Researcher: The target is a family 52 glycosyltransferase from the Vibrio harveyi group: MEKTFLFTQPISDLVTEDGKIELYKEISEKYNITVIKPHPRECTDYTKHFSCLVLDKFIPAEVLISPDDKNVHLYTLNSTSVLNLKEVNDNIQVDLLALDLHDFLTQWKTDKNLK

The starting binder is a nanobody: QVQLQESGGGLVQAGGSLRLSCAASGNIDFIYFMGWYRQAPGKERELVASITYNGSTDYADSVKGRFTISRDNAKNTVYLQMNSLKPEDTAVYYCAALAAVSVTTGYGRFTLYRYWGQGTQVTVSS

Predicted starting complex, target first:
Amino acid sequence: MEKTFLFTQPISDLVTEDGKIELYKEISEKYNITVIKPHPRECTDYTKHFSCLVLDKFIPAEVLISPDDKNVHLYTLNSTSVLNLKEVNDNIQVDLLALDLHDFLTQWKTDKNLK
Amino acid sequence: QVQLQESGGGLVQAGGSLRLSCAASGNIDFIYFMGWYRQAPGKERELVASITYNGSTDYADSVKGRFTISRDNAKNTVYLQMNSLKPEDTAVYYCAALAAVSVTTGYGRFTLYRYWGQGTQVTVSS
């Protein structure tokens, strides 16, 4: 089975904690996320909100990806932590959901009618 | 379609200098890094120098102090100034970029791709 990762990042200066969870739930549902990798600087306990596998935030991402993996798909808003993983295995698929976090989150809040 | 166009290679005597250029063009949303790799006959391709979007640079030990990477943000162009060239620097030099490109069917989604130039020959004679 394909492993589909969501690499989260600290965005609590741009959205509320509830907004962050709502956003990541929408992403998880839309892209069928099977594994959440929290960013080391986050304090969010994703196990309280998600039923998929939630990894220890301090596990180095490079341990998760072998050079031979062919069925790995990574999603992130715009975390640069995924750039190193393309060096480990250039065949993994990495999708960014935002290039500018502020513009993305502003549009998302507008679409959700949030303030 | 993203294209990387290298220029500036050629034949030079040991101790000389060359300046390589690489321009990225096409439908590019963001370039995370650009850099130069080289491959000598019978050898594996190796990183020579890279520069990230925030200006951080990295160099192979064998070229530190002799080569300088720089960029022109307005032109999506990276340069490699190669000074004090040695015969061991002889190789095909490849420009590479790690860039985000929008997915036409995936609204608000950008896929990260590595792009390569066609290569330019650098030959350093003794």
């Amino acid at each position: 089975m394909e492993k589909t990762f969501l690499f989260t990042q600290p965005i609590s200066d741009l959205v509320t904690e509830d907004g962050k969870i709502e956003l990541y739930k929408e992403i998880s549902e839309k892209y069928n996320i099977t594994v959440i990798k929290p960013h080391p600087r986050e304090c969010t306990d994703y196990t309280k909100h998600f039923s998929c596998l939630v990894l220890d935030k301090f596990i180095p991402a490079e341990v998760l990806i072998s050079p031979d993996d062919k069925n790995v798909h990574l999603y992130t808003l715009n975390s640069t932590s995924v750039l190193n993983l393309k060096e480990v295995n250039d065949n993994i698929q990495v999708d960014l959901l935002a290039l500018d976090l502020h513009d993305f989150l502003t549009q998302w809040k507008t679409d959700k009618n949030l303030k | 379609q993203v294209q990387l166009q290298e220029s500036g290679g050629g034949l030079v005597q040991a101790g000389g200098s060359l300046r390589l250029s690489c321009a990225a063009s096409g439908n590019i949303d963001f370039i995370y890094f650009m850099g130069w790799y080289r491959q000598a006959p019978g050898k594996e391709r190796e990183l020579v120098a890279s520069i990230t979007y925030n200006g951080s640079t990295d160099y192979a030990d064998s070229v530190k102090g002799r080569f300088t990477i720089s960029r022109d943000n307005a032109k999506n162009t990276v340069y490699l100034q190669m000074n004090s060239l040695k015969p061991e620097d002889t190789a095909v030099y490849y420009c590479a970029a790690l860039a985000a490109v929008s997915v036409t069917t995936g609204y608000g989604r950008f896929t990260l791709y590595r792009y390569w130039g066609q290569g330019t020959q650098v030959t350093v004679s003794s």

How does it sit?

Modeller: All structures and binding effects here are computed, not measured. Numbering is sequential, without an antibody scheme. In the binder's CDR3, Phe110 and Leu112 form backbone hydrogen bonds with target strand residues Leu96 and Val94. Arg109 and Thr111 engage target Asp95, while Arg114 makes salt bridges to target Glu87 and Asp90. From CDR1, Asp29, Phe30 and Tyr32 rest against target leucines.

Researcher: How do you rate the binder edits Y53A and L112I?

Modeller: Harmful, most likely. CDR2 position 53 loses a faint contact with target Thr80. Ile112 keeps the backbone bond but trades target Lys86 for Leu96. Either edit could be responsible.

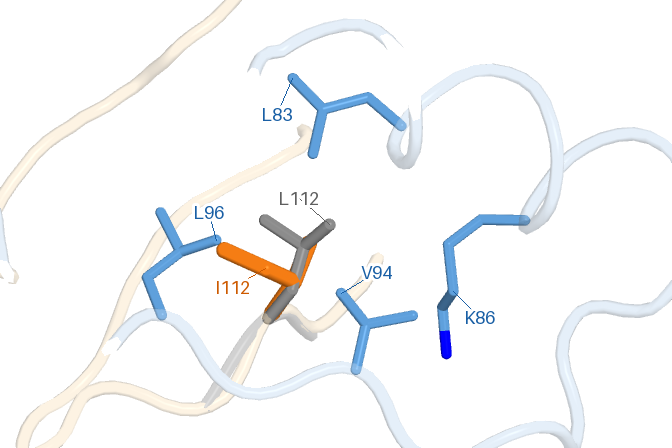
L112I beside target Leu83, Lys86, Val94 and Leu96, with the old side chain gray, the new orange and the target blue. Each close-up shows one of several predicted models, with close polar atoms joined by dashes; the description keeps to bonds found in a majority of the models.

Researcher: How is binding affected by F110R with L112F?

Modeller: Very negatively, in the prediction. No reliable binding arrangement emerges. Arginine puts a charge where Phe110 covered target Leu96, Ala98 and Leu99, and Phe112 may be too bulky.

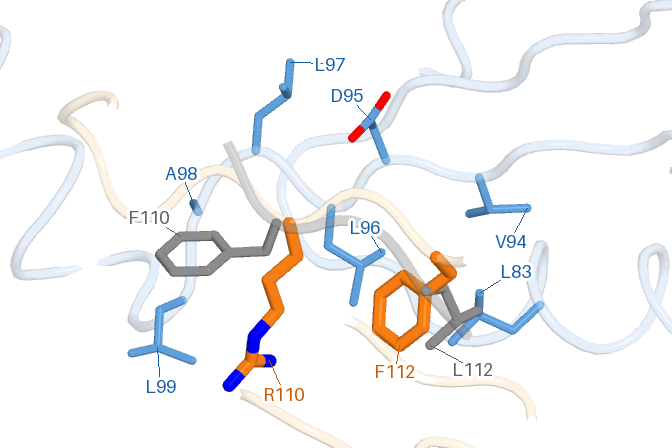
F110R and L112F with target Leu83 and Val94 through Leu99.

Researcher: Is the F33K mutant a better binder than the start?

Modeller: Yes, it is predicted to be, and becomes the best design so far. Phe33 in CDR1 had no lasting contact, whereas Lys33 forms a salt bridge with Glu87 on a target helix. That apparently outweighs Arg114 losing its bridge to target Asp90.

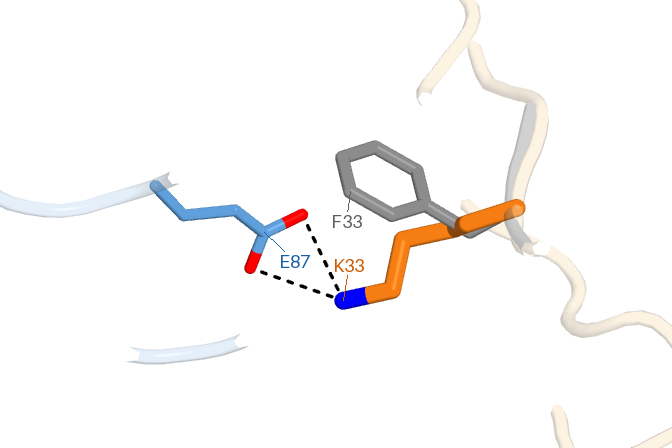
F33K with target Glu87.

Researcher: Rate Y32I with R114P on that design.

Modeller: Very harmful, most likely. The binder cannot be placed confidently. The Tyr32 ring lay against target Leu83 and Leu96, while Arg114 now only grazed the target. Losing the ring may matter, as may proline's backbone constraint.

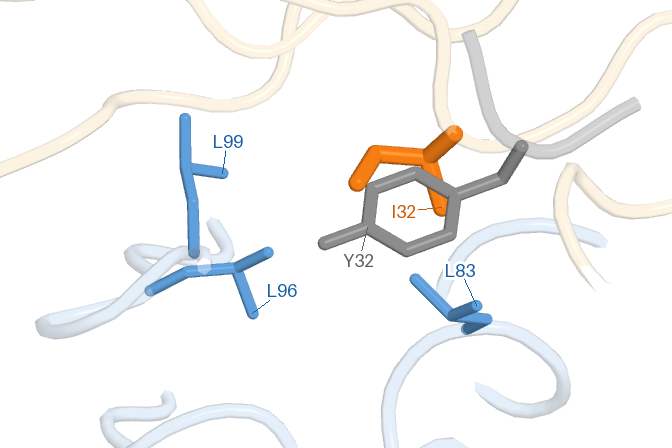
Y32I with target Leu83, Leu96 and Leu99.

Researcher: What does Y32V alone do to binding?

Modeller: It sharply weakens predicted binding. Valine keeps target Leu83 but loses Leu96, and binder Leu112 shifts its contacts. Tyrosine's reach seems necessary to span both target leucines.

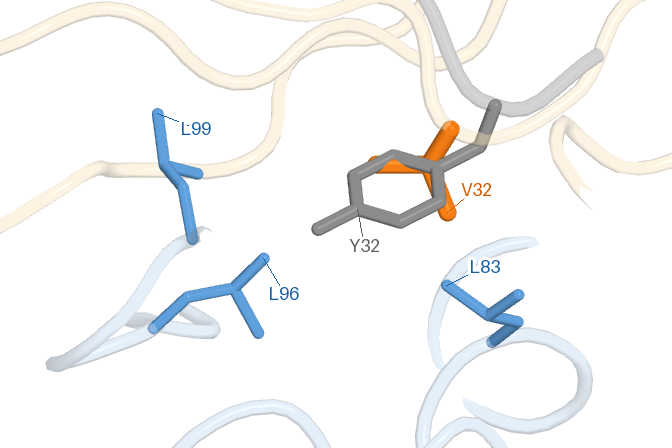
Y32V with target Leu83, Leu96 and Leu99.

Researcher: Does L98Q beat the best design so far?

Modeller: No, it is modelled as far poorer. Leu98 in CDR3 sat against target Leu83 and Glu87. Polar glutamine only brushes them, and binder Lys33 loses its packing against Glu87, suggesting that leucine supports this patch.

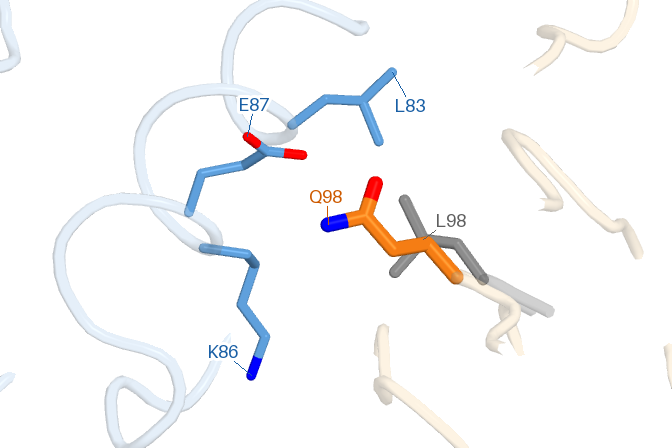
L98Q with target Leu83, Lys86 and Glu87.

Researcher: How would you rate Y53V with R114H?

Modeller: Probably harmful. Val53 loses the slight touch on target Thr80. His114 settles against target Lys86, Glu87 and Asp90, but binder Arg109 loses its salt bridge to target Asp95, which may cost more.

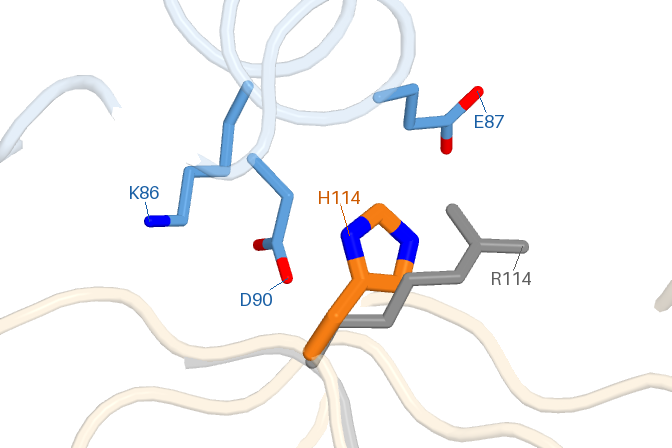
R114H with target Lys86, Glu87 and Asp90.

Researcher: How does A100Y affect binding?

Modeller: Very negatively, by prediction, leaving no dependable complex. Ala100 in CDR3 skimmed target Leu96 and Leu99, and there may be no room for a ring.

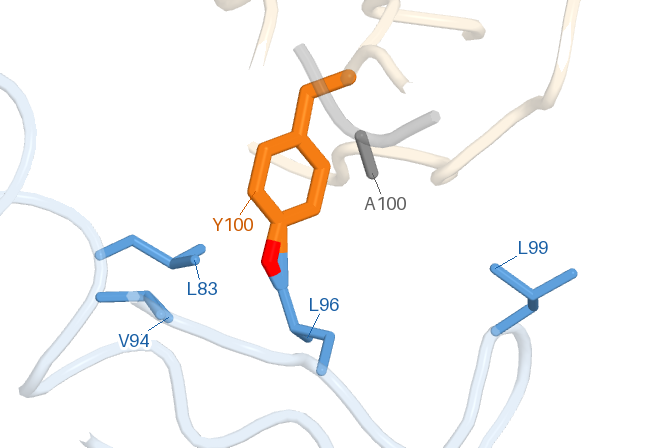
A100Y with target Leu83, Val94, Leu96 and Leu99.

Researcher: Is the mutant with D29I and F110Y a better binder?

Modeller: No, it is expected to be much poorer. Asp29 lightly touched target Leu99, and Phe110 covered the patch around it. The mutant's placement is uncertain, so contacts cannot explain the drop.

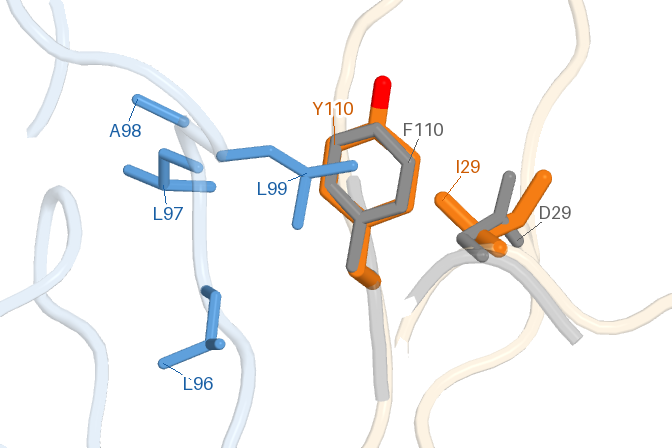
F110Y and D29I with target Leu96 through Leu99.

Researcher: Rate G108L with F110Y.

Modeller: Beneficial, most likely, and both join F33K in the best design so far. Tyr110 retains phenylalanine's contacts and adds target Leu97. Leu108 merely grazes target Tyr31. Binder Tyr107 gains target Lys30, although Arg109 sheds some packing. Neither edit is isolated, but tyrosine evidently can fit, casting suspicion on D29I in the previous mutant.

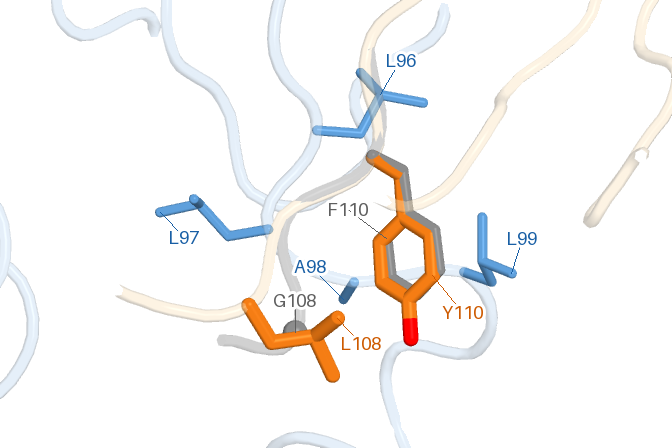
F110Y and G108L with target Leu96 through Leu99.

Researcher: How does binding respond to Y110G with Y113S?

Modeller: It is predicted to fall steeply, and no convincing complex forms. Tyr113 hardly met target Lys86, so removing the well-packed Tyr110 ring is the likelier cause.

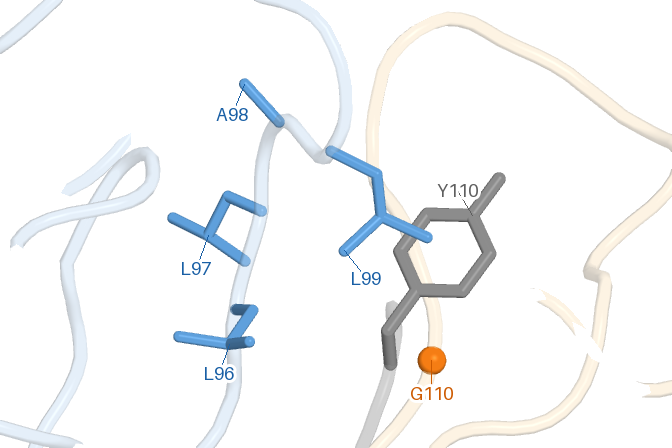
Y110G with target Leu96 through Leu99.

Researcher: Does T111R with R114I make a better binder?

Modeller: Yes, as modelled, and both edits carry forward. Thr111 hydrogen-bonded to target Asp95; Arg111 makes a salt bridge there and also reaches target Gln93. Ile114 lies against target Lys86 and Asp90, which arginine only skimmed. Both may contribute.

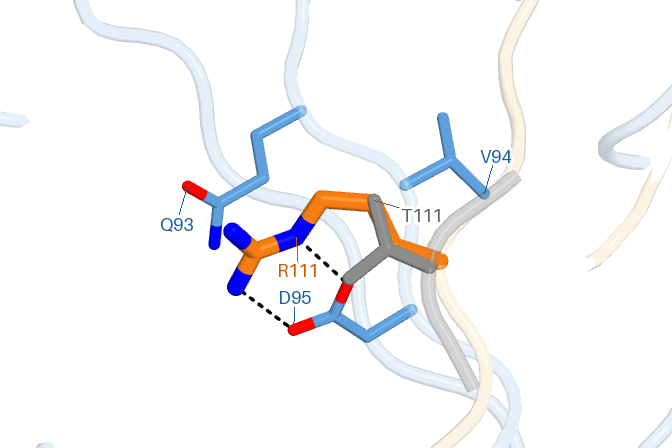
T111R with target Gln93, Val94 and Asp95.

Researcher: What is your rating of K33R with Y110R?

Modeller: Very harmful, most likely, with no trustworthy placement. Arg33 keeps the charge that paired with target Glu87, so I suspect Arg110, which brings charge to a hydrophobic patch.

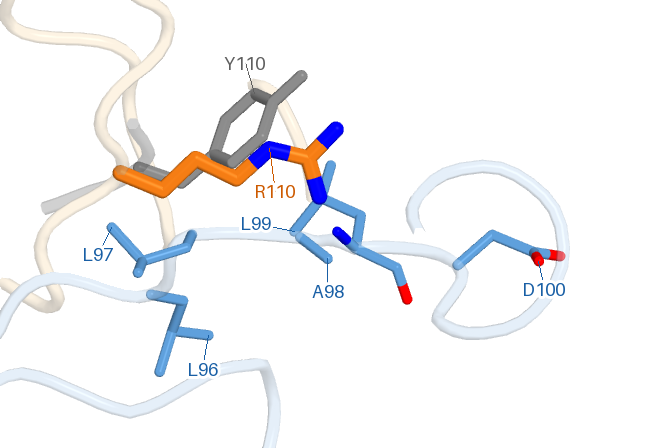
Y110R, laid onto the earlier design's pose, with target Leu96 through Asp100.

Researcher: How is binding affected by Y110N alone?

Modeller: Negatively, in the prediction. Asparagine preserves the backbone bond to target Leu96, but its packing shrinks to Leu99, and binder Tyr107 loses target Lys30 and Tyr31. A small polar side chain apparently covers too little.

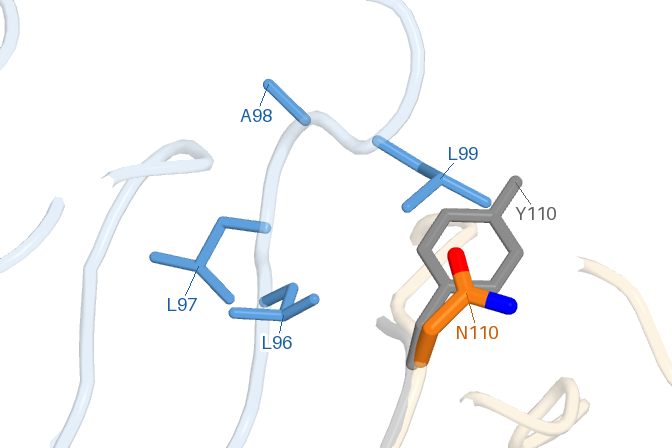
Y110N with target Leu96 through Leu99.

Researcher: Is K33H with I114E better than the best design so far?

Modeller: No, its computed binding is far poorer. His33 makes a hydrogen bond to target Glu87 in place of the salt bridge. Glu114 loses isoleucine's packing and puts negative charge near target Asp90, probably causing repulsion.

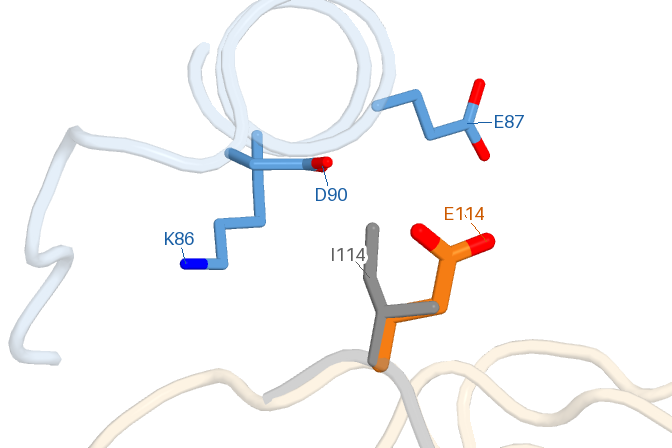
I114E with target Lys86, Glu87 and Asp90.

Researcher: Rate L112T with I114M.

Modeller: Very harmful, most likely. Thr112 adds a hydrogen bond to the target's Val94 backbone, yet both edited positions lose target Lys86, and Met114 leaves target Asp90 for Glu87. The extra bond seemingly cannot offset the altered packing.

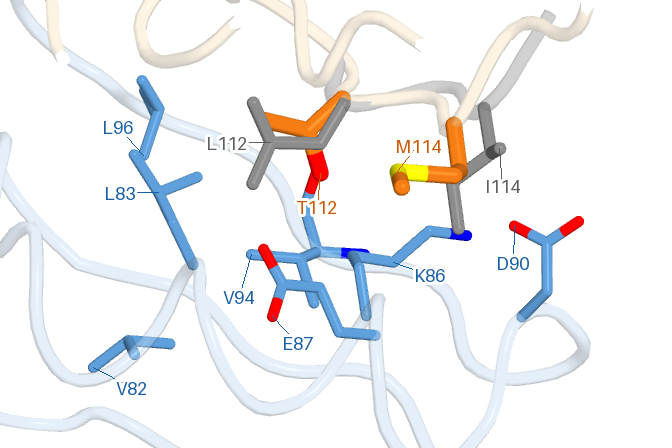
L112T and I114M with target Val82, Leu83, Lys86, Glu87, Asp90, Val94 and Leu96.

Researcher: What happens to binding with Y110I and I114Y?

Modeller: It is expected to drop greatly. Ile110 holds target Leu96 and Leu99 but loses Leu97 and Ala98. Tyr114 trades target Lys86 and Asp90 for Glu87, perhaps crowding binder Lys33 and Leu98, which both lose packing there.

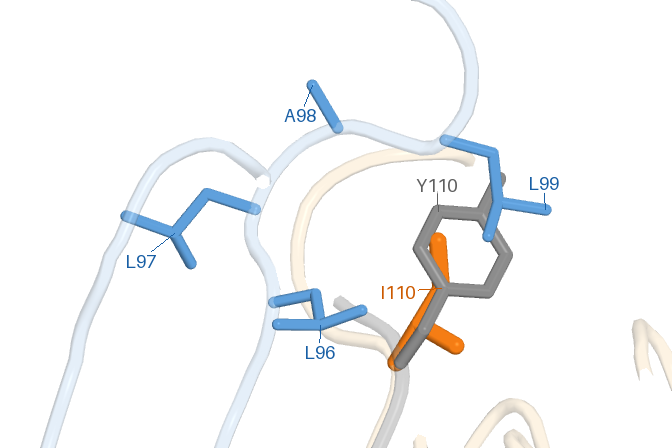
Y110I with target Leu96 through Leu99.

Researcher: Which design is best overall?

Modeller: The one carrying F33K, G108L, F110Y, T111R and R114I. It is predicted to bind far better than the start, with a confidently modelled interface: QVQLQESGGGLVQAGGSLRLSCAASGNIDFIYKMGWYRQAPGKERELVASITYNGSTDYADSVKGRFTISRDNAKNTVYLQMNSLKPEDTAVYYCAALAAVSVTTGYLRYRLYIYWGQGTQVTVSS

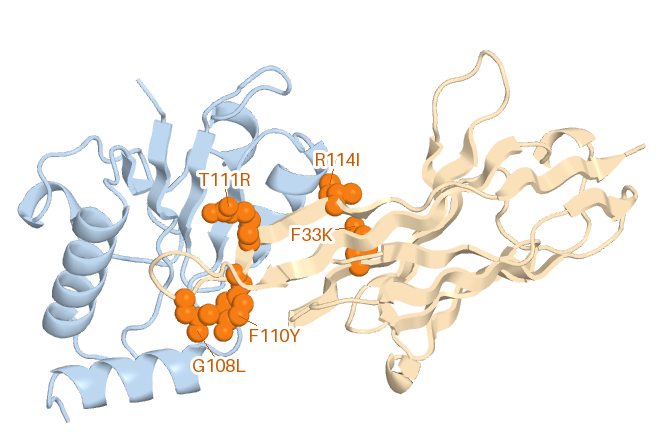
The final complex, with the target pale blue, the binder pale orange and side chains differing from the start as orange spheres.

Researcher: What does this target want from a binder?

Modeller: The predictions favor a CDR3 backbone paired with target Val94 and Leu96, surrounded by hydrophobic side chains. On the binder, that means an aromatic ring at 110, tyrosine at 32, and leucines at 98 and 112. They also favor positive charges facing the target's acids: Lys33 for Glu87, and Arg109 and Arg111 for Asp95. Isoleucine appears to suit binder position 114, though 111, 112 and 114 only ever change alongside another edit.

They disfavor bulk at binder position 100, a short side chain at 32, glutamine at 98 and losing the ring at 110. Less certainly, since the evidence comes from paired edits, they argue against isoleucine at 29 and an acid at 114.